The target is a nuclear transport factor 2 family protein from Microbispora rosea.

Target sequence: MTTDNGSTDNGSIVRQALAALIATGDVDALASSLSDDFVHHRPDGTRTKADWLADVRAALVPLAGMQVEIRHLLADGDHVMMHSRRRLPGAGPEIAVVDIWRLDDGLIAEAWEIIEPVAEATGHLTWWEPAREGGLG

Starting minibinder sequence: MRRFTRRDLERFLIYVRNKAPYYRLGKRFLERVLRKSPPSSEAGRMARAILRVFEEAFDRYRREYEEFRRRQQ

The two are predicted to dock like this:
Amino acid sequence: MTTDNGSTDNGSIVRQALAALIATGDVDALASSLSDDFVHHRPDGTRTKADWLADVRAALVPLAGMQVEIRHLLADGDHVMMHSRRRLPGAGPEIAVVDIWRLDDGLIAEAWEIIEPVAEATGHLTWWEPAREGGLG
Amino acid sequence: MRRFTRRDLERFLIYVRNKAPYYRLGKRFLERVLRKSPPSSEAGRMARAILRVFEEAFDRYRREYEEFRRRQQ
Repeated sequence: MTTDNGSTDNGSIVRQALAALIATGDVDALASSLSDDFVHHRPDGTRTKADWLADVRAALVPLAGMQVEIRHLLADGDHVMMHSRRRLPGAGPEIAVVDIWRLDDGLIAEAWEIIEPVAEATGHLTWWEPAREGGLG
Repeated sequence: MRRFTRRDLERFLIYVRNKAPYYRLGKRFLERVLRKSPPSSEAGRMARAILRVFEEAFDRYRREYEEFRRRQQ
């Protein structure tokens, strides 16, 4: 295992990348944390690095004002798991999100995202496809 | 406000069904942490807390899906 011999703290890498995005919408800083072959998985599909970053950038407007609370962040080996709660004013109750990140040589190489509604299914659609919800609705 | 359509519901239900591999991936990770950690350690407590999130969310989805199916009959 290489985490003790010059590896960066994988949990800190993930936390810093997300903090920059959440605080300032800095998609370029997020992109710098990803490997060139990064892929992002959701149960409904997989996106390349370029496609995922385009989706993130497109989501900045409809998700403006989103509040994120990281409840648990656990790093072990080359994986990091994060449980967060996210709230968007006017979009119903909060959601739970679990992200699993795999890192390679200090860069985020692969991610799996699970969005868990804490309410009825219809309240979930805003988080599912925010660009299709008509923006600031 | 966007209307919730039958197609949206079908896509959402497929999403719920497709979560099982992700729960298995996450569960394997958490179980590995639990095997390596003393029972009272912070890592062990955190791993168990996240496992409860998975279990509660999965059970909620299953109940909502079963209710939806029952209402269609």

All structures and outcomes described here are computed predictions, and none has been checked by experiment.

## Variant 1: position 50

The edit is isoleucine 50 to tyrosine, in the binder's second helix, where isoleucine rests against target His72 and Met81. Grafting it onto the starting design, the initial template, loosens the predicted grip. No reliable pose emerges, but the aromatic ring may be too bulky for this site.

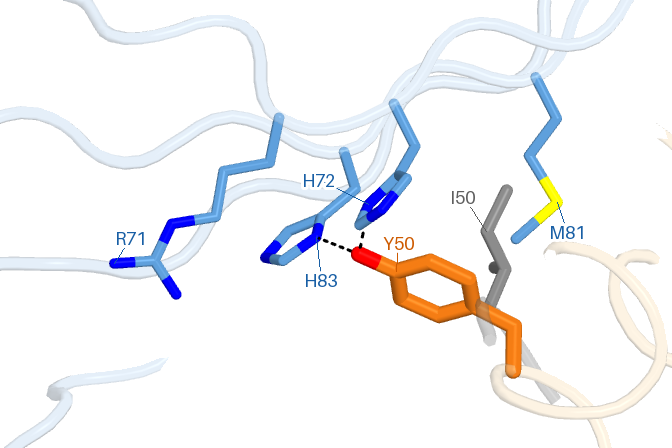
Isoleucine 50 to tyrosine beside target His72, Met81 and His83, with the old side chain gray, the new one orange and target residues blue. The close-ups each come from a single predicted structure, whose polar contacts are dashed; the text counts only contacts that most of the models share.

## Variant 2: positions 19, 30 and 61

Lysine 19, leucine 30 and tyrosine 61 all change to methionine. Lys19 pairs with target Glu116 and hydrogen-bonds to the Ile115 backbone, Leu30 touches target Met81, and Tyr61 meets target Glu116 and Pro117. Carrying these edits, the binder is greatly impaired in predicted binding. Its placement is uncertain, though losing the lysine's charge plausibly contributes.

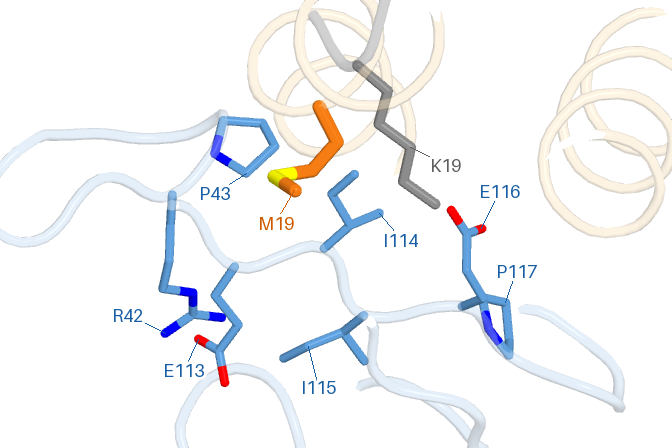
Lysine 19 to methionine, laid onto the template's pose near target Ile115 and Glu116.

## Variant 3: positions 15, 33 and 43

The edits are tyrosine 15 to leucine, valine 33 to isoleucine and alanine 43 to leucine. Tyr15 contacts target Pro43, Trp128 and the Ile115 backbone, Val33 meets target Leu74 and Asp76, and Ala43 grazes that same leucine. Here the edits keep predicted binding about steady. Leu15 disengages, Ile33 keeps its partners and Leu43 settles against target Leu74, so losses and gains may cancel. The edits are not retained.

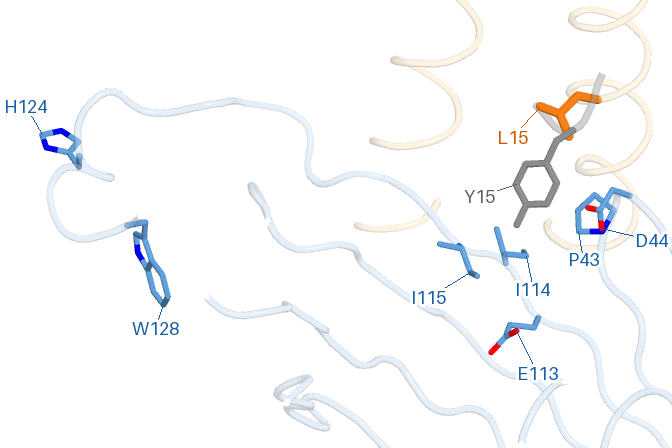
Tyrosine 15 to leucine near target Pro43, Ile115 and Trp128.

## Variant 4: positions 22 and 61

Tyrosines 22 and 61 both change to aspartate. Tyr22, in the first helix, lies against target His41, Arg42, Pro43, Trp112 and Ile114, and Tyr61 against target Glu116 and Pro117. Relative to the template, predicted binding deteriorates sharply. No dependable pose results; short acidic groups probably cover these surfaces poorly, and Asp61 could repel target Glu116.

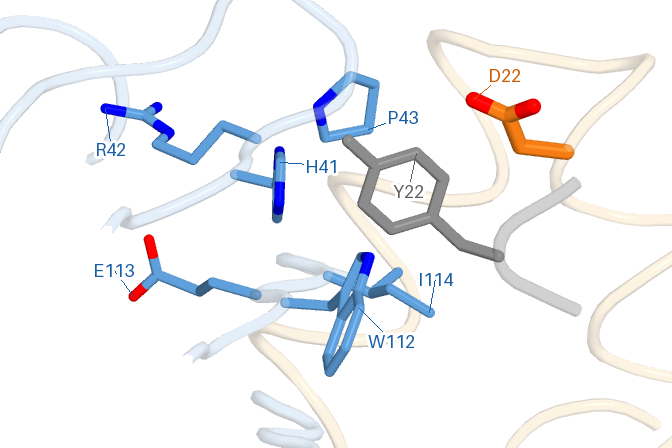
Tyrosine 22 to aspartate, laid onto the template's pose near target Arg42, Trp112 and Ile114.

## Variant 5: positions 23 and 47

Tyrosine 23 to phenylalanine accompanies alanine 47 to valine. Tyr23 hydrogen-bonds to target Glu116, while Ala47 brushes target Leu74. Grafting the pair onto the template loosens its modelled grip. Without a trustworthy pose, the missing hydroxyl cannot be weighed against possible crowding at position 47.

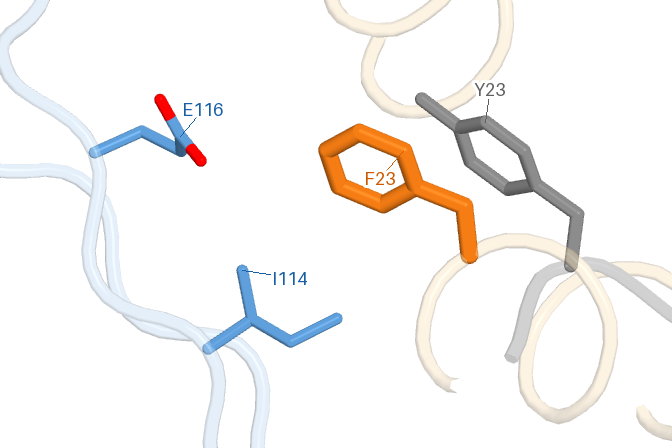
Tyrosine 23 to phenylalanine beside target Ile114 and Glu116.

## Variant 6: positions 22 and 47

Tyrosine 22 to isoleucine replaces the ring beside target Pro43 and Trp112, and alanine 47 to aspartate alters a marginal contact with target Leu74. Carrying both, the binder is predicted to bind less well. The pose is unresolved, but an acid beside leucine could be costly, as could isoleucine's branching close to the helical backbone.

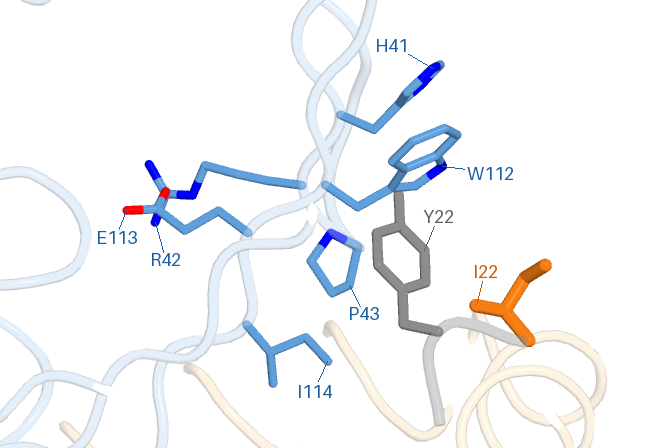
Tyrosine 22 to isoleucine, laid onto the template's pose near target Pro43, Trp112 and Ile114.

## Variant 7: positions 33 and 50

Valine 33 to glutamate is combined with isoleucine 50 to serine. Val33 touches target Leu74 and Asp76, and Ile50 touches target His72 and Met81. Here the edits lower computed binding greatly. No clear pose is found; charge repulsion from target Asp76 and lost hydrophobic packing are both plausible causes.

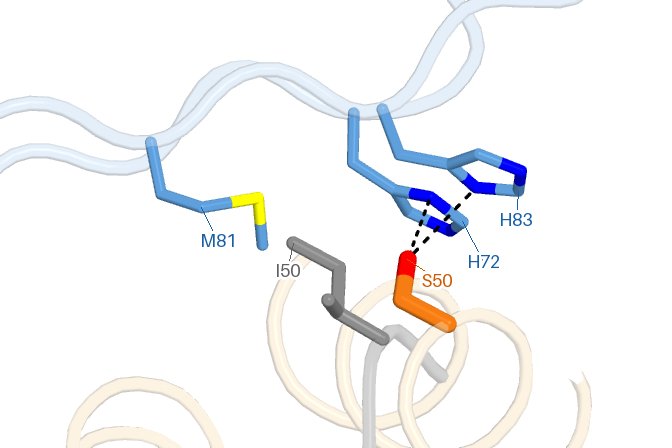
Isoleucine 50 to serine near target His72, Met81 and His83.

## Variant 8: positions 19, 25 and 32

The first helix receives lysine 19 to histidine, leucine 25 to isoleucine and arginine 32 to alanine. Lys19 and Arg32 form salt bridges with target Glu116 and Asp76 respectively, while Leu25 covers target Ile100 and Trp112. Relative to the template, expected binding deteriorates. The geometry is uncertain, but removing positive charges that face target acids may be responsible.

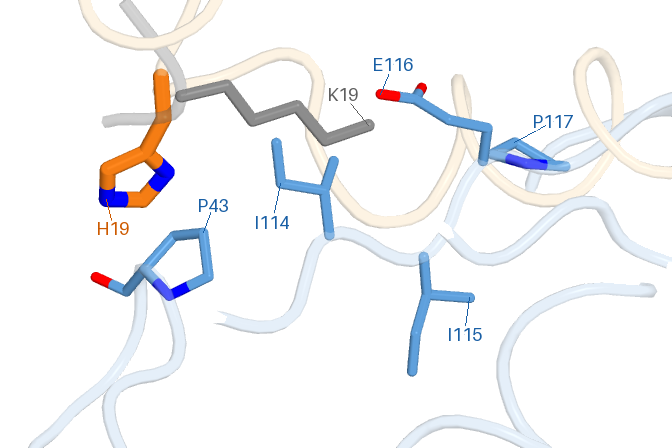
Lysine 19 to histidine, laid onto the template's pose near target Pro43 and Glu116.

## Variant 9: positions 46 and 68

The second helix receives methionine 46 to alanine and phenylalanine 68 to methionine. Met46 lies along target His72, Leu73 and Leu74, whereas Phe68 has no consistent partner. Grafting these edits onto the template greatly improves its predicted grip, and this variant becomes the template.

Ala46 still touches target His72 and Leu74, and Met68 stays unengaged. Binder Ile50 reaches target His83, and binder Arg60 pairs with target Glu116. A smaller residue 46 may let the helix seat better, although neither edit is tested alone.

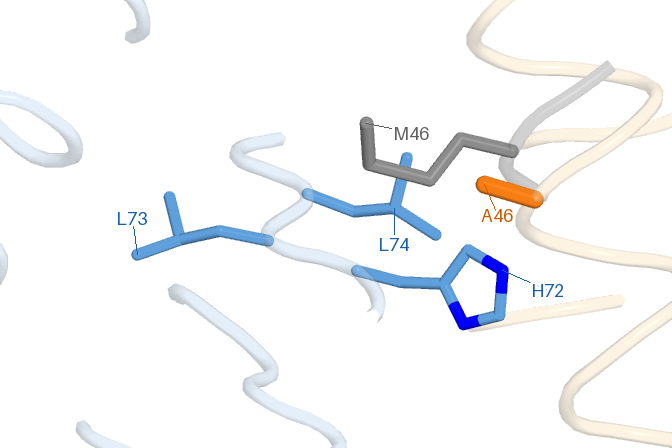
Methionine 46 to alanine beside target His72, Leu73 and Leu74.

## Variant 10: position 57

Alanine 57 to arginine replaces a methyl group resting on target Glu116. Carrying it, the binder is severely impaired in modelled binding. Arg57 touches target Glu116 and Val118 but approaches target Arg85, and binder Arg60 and Tyr61 lose their polar bonds to Glu116. Repulsion and crowding probably outweigh any attraction to the acid.

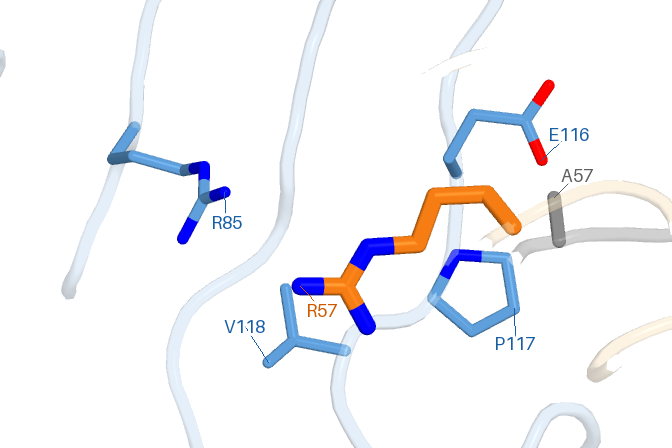
Alanine 57 to arginine among target Arg85, Glu116 and Val118.

## Variant 11: positions 30 and 49

Leucine 30 to asparagine comes with alanine 49 to isoleucine. Leu30 contacts target Met81, and Ala49 only skims target His72. Here the pair lowers predicted binding sharply. Asn30 remains against the methionine and Ile49 engages the histidine, while binder Arg60 loses its salt bridge. Placing a polar amide against a nonpolar side chain may cost more than the added packing returns.

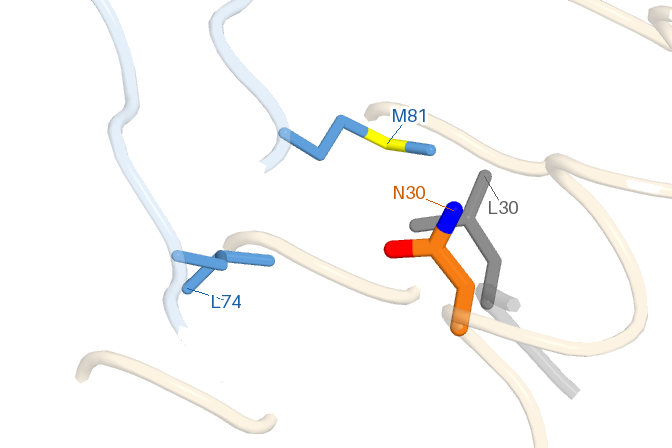
Leucine 30 to asparagine near target Leu74 and Met81.

## Variant 12: position 23

Tyrosine 23 to valine replaces a residue that touches target Ile114 and hydrogen-bonds to target Glu116. Relative to the template, predicted binding improves, and the edit is carried forward. Val23 keeps the isoleucine contact, while binder Ile50 gains target Val98 and binder Val53 gains target His83 and Glu116. The hydrogen bond appears dispensable; removing the ring, which phenylalanine had preserved, may let the second helix settle closer.

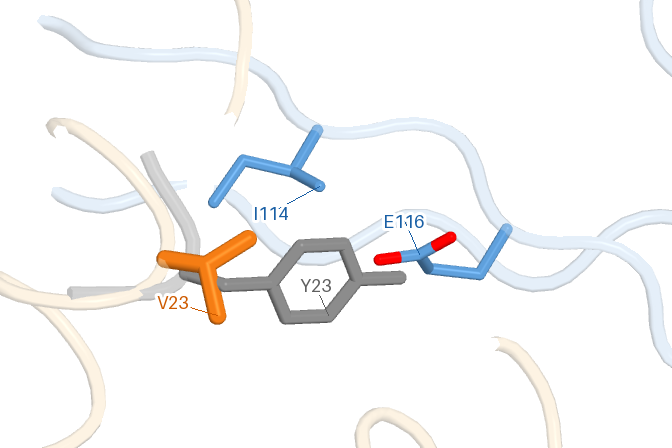
Tyrosine 23 to valine beside target Ile114 and Glu116.

## Variant 13: positions 22 and 64

The edits are tyrosine 22 to leucine and glutamate 64 to leucine. Tyr22 spans target His41, Arg42, Pro43, Trp112 and Ile114, and Glu64 touches target Ala121. Grafting both onto the template improves its computed grip, and both are kept. Leu22 retains every partner but His41, and Leu64 covers target Ala121 and Thr122. Leucine may preserve enough packing at 22 while extending it at 64, but their contributions cannot be separated.

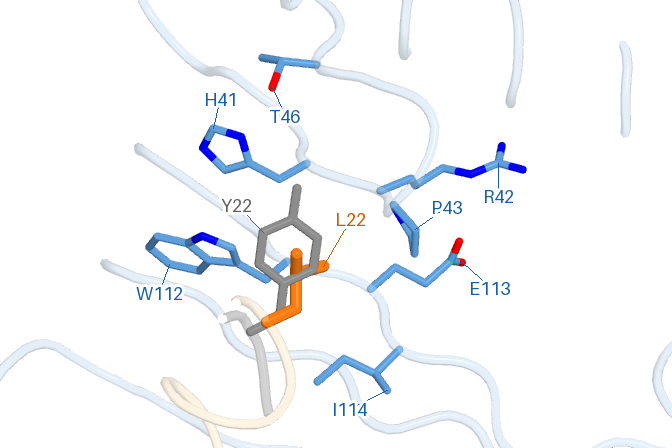
Tyrosine 22 to leucine near target Arg42, Pro43, Trp112 and Ile114.

## Variant 14: position 25

Leucine 25 to arginine alters the first helix where it meets target Ile100 and Trp112. Carrying this edit, the binder is essentially unchanged in predicted binding, and the template stands. Arg25 keeps both contacts, probably because its aliphatic stem can substitute for leucine.

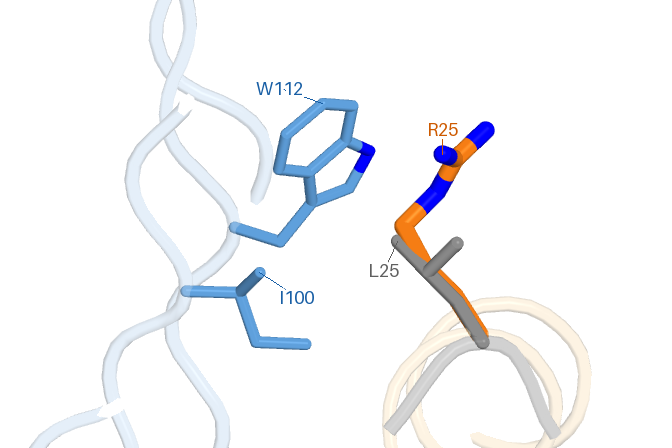
Leucine 25 to arginine beside target Ile100 and Trp112.

## Variant 15: positions 18, 25 and 57

Asparagine 18 to arginine and alanine 57 to glycine join leucine 25 to arginine. Asn18 touches target Pro43, Leu25 target Ile100 and Trp112, and Ala57 target Glu116 and Pro117. Here the edits raise predicted binding, and all three enter the template.

Both arginines keep the existing partners, Gly57 makes only glancing contact, and binder Phe12 shifts from target Leu125 to Trp128. Since Arg25 alone is neutral, the gain likely involves position 18 or 57, though the contacts do not explain it.

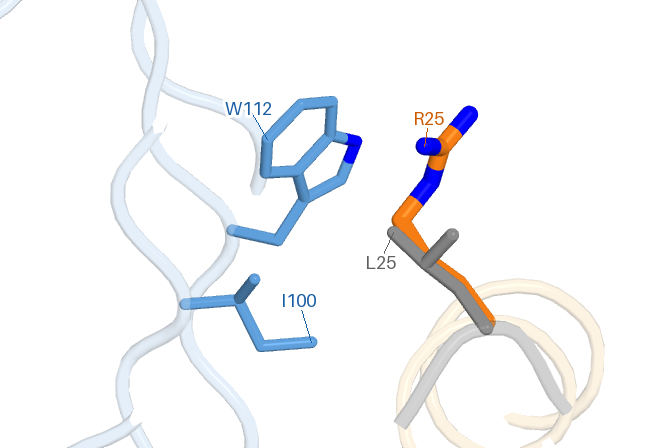
Leucine 25 to arginine with target Ile100 and Trp112.

## Variant 16: positions 19, 22 and 32

This variant combines lysine 19 to isoleucine, leucine 22 to histidine and arginine 32 to lysine. Lys19 bonds to target Glu116 and the Ile115 backbone, Leu22 meets target Arg42 and Ile114, and Arg32 grazes target Asp76. Relative to the template, modelled binding deteriorates greatly. Ile19 makes only nonpolar contacts, His22 adds target His41 and Trp112, and Lys32 is disengaged. The extra packing seemingly cannot replace the polar bonds of Lys19.

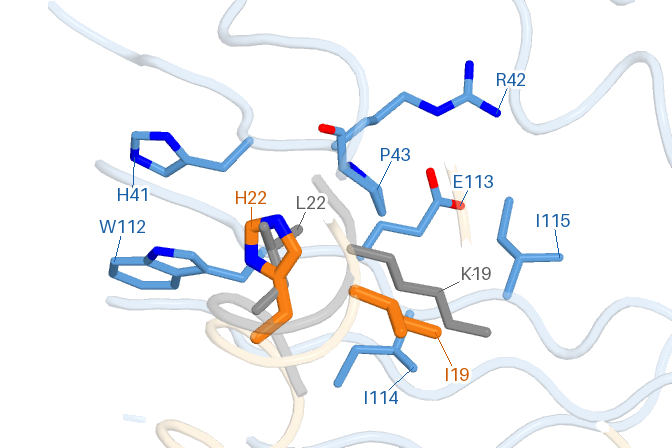
Leucine 22 to histidine and lysine 19 to isoleucine near target His41, Pro43, Trp112 and Ile114.

## Variant 17: positions 15, 19 and 72

The edits are tyrosine 15 to tryptophan, lysine 19 to arginine and glutamine 72 to leucine. Tyr15 touches target Pro43 and Trp128, Lys19 bridges to target Glu116, and Gln72, in the binder's tail, has no stable partner. Grafting them onto the template leaves its predicted grip about the same, and they are not adopted. Trp15 adds target Asp44 and Ile115, and Leu72 stays free. Arg19 loses the lysine's backbone hydrogen bond but keeps the salt bridge, suggesting that charge matters more.

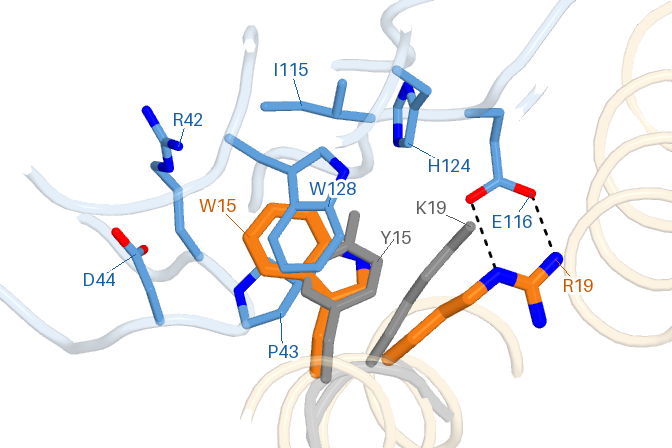
Tyrosine 15 to tryptophan and lysine 19 to arginine near target Pro43, Glu116 and Trp128.

## Variant 18: positions 19 and 46

Lysine 19 to glycine is paired with alanine 46 to arginine. Lys19 engages target Pro43, Ile115 and Glu116, while Ala46 sits on target His72 and Leu74. Carrying both edits, the binder is expected to bind far more weakly. Gly19 scarcely reaches the target; Arg46 hydrogen-bonds to the backbone of target Leu73, but binder Ile50 loses target His83 and Val98. The missing salt bridge and renewed bulk at 46 may both contribute.

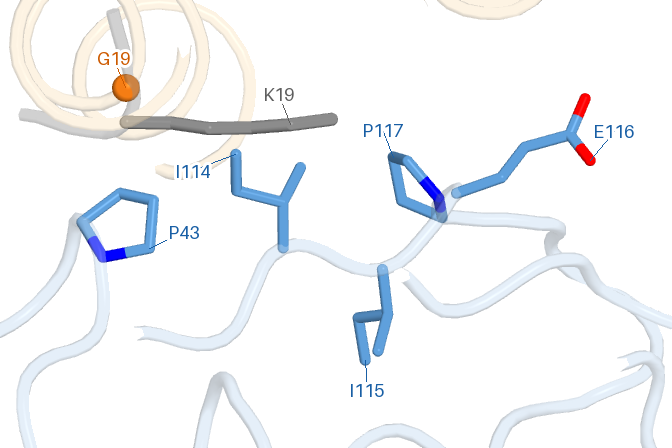
Lysine 19 to glycine near target Pro43, Ile115 and Glu116.

## Variant 19: positions 11, 29 and 30

The first helix receives arginine 11 to valine, phenylalanine 29 to leucine and leucine 30 to phenylalanine. Arg11 pairs with target Glu129, Phe29 covers target Leu74, Asp76, His79 and Met81, and Leu30 shares that methionine. Here the edits lower predicted binding. Val11 touches target Arg132, Leu29 trades target Leu74 and Asp76 for Ile100, and Phe30 adds target Leu74 and Val98. The lost salt bridge or the relocated ring could account for the decline.

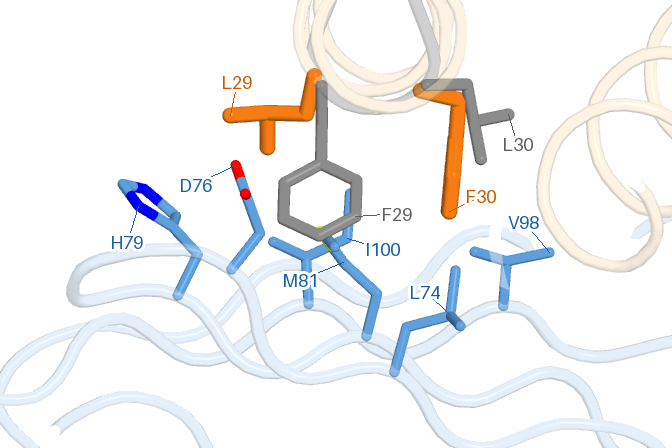
Phenylalanine 29 to leucine and leucine 30 to phenylalanine near target Leu74, Met81, Val98 and Ile100.

## The resulting design

Variant 15 is the best design overall, with a confidently modelled interface and far better predicted binding than the start. Its edits give it Arg18, Leu22, Val23, Arg25, Ala46, Gly57, Leu64 and Met68.

Final sequence: MRRFTRRDLERFLIYVRRKAPLVRRGKRFLERVLRKSPPSSEAGRAARAILRVFEEGFDRYRRLYEEMRRRQQ

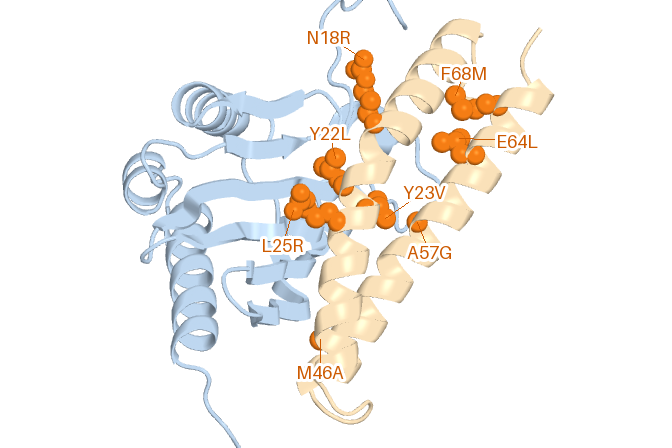
The whole final complex, with the target pale blue, the binder pale orange and side chains that differ from the start as orange spheres.

The predictions favor a binder that lays hydrophobic side chains across the target's strands: Phe29 and Leu30 around target Met81, Ile50 among target His72, Met81, His83 and Val98, and Phe54 on target Val98 and Ile114. They also favor a positive residue at binder position 19, opposite target Glu116. Every variant lacking that charge fares worse, although each carries other edits too.

Elsewhere on the binder, smaller side chains are often preferred: valine at 23 and, on the evidence of combined edits, alanine at 46 and glycine or alanine at 57. Leucine suits positions 22 and 64, while 25 accepts leucine or arginine. The predictions argue against tyrosine at 50 and arginine at 57, near target Arg85, and more tentatively against small polar residues at 30 or 50, bulk at 46, and new acids facing target Asp76 or Glu116.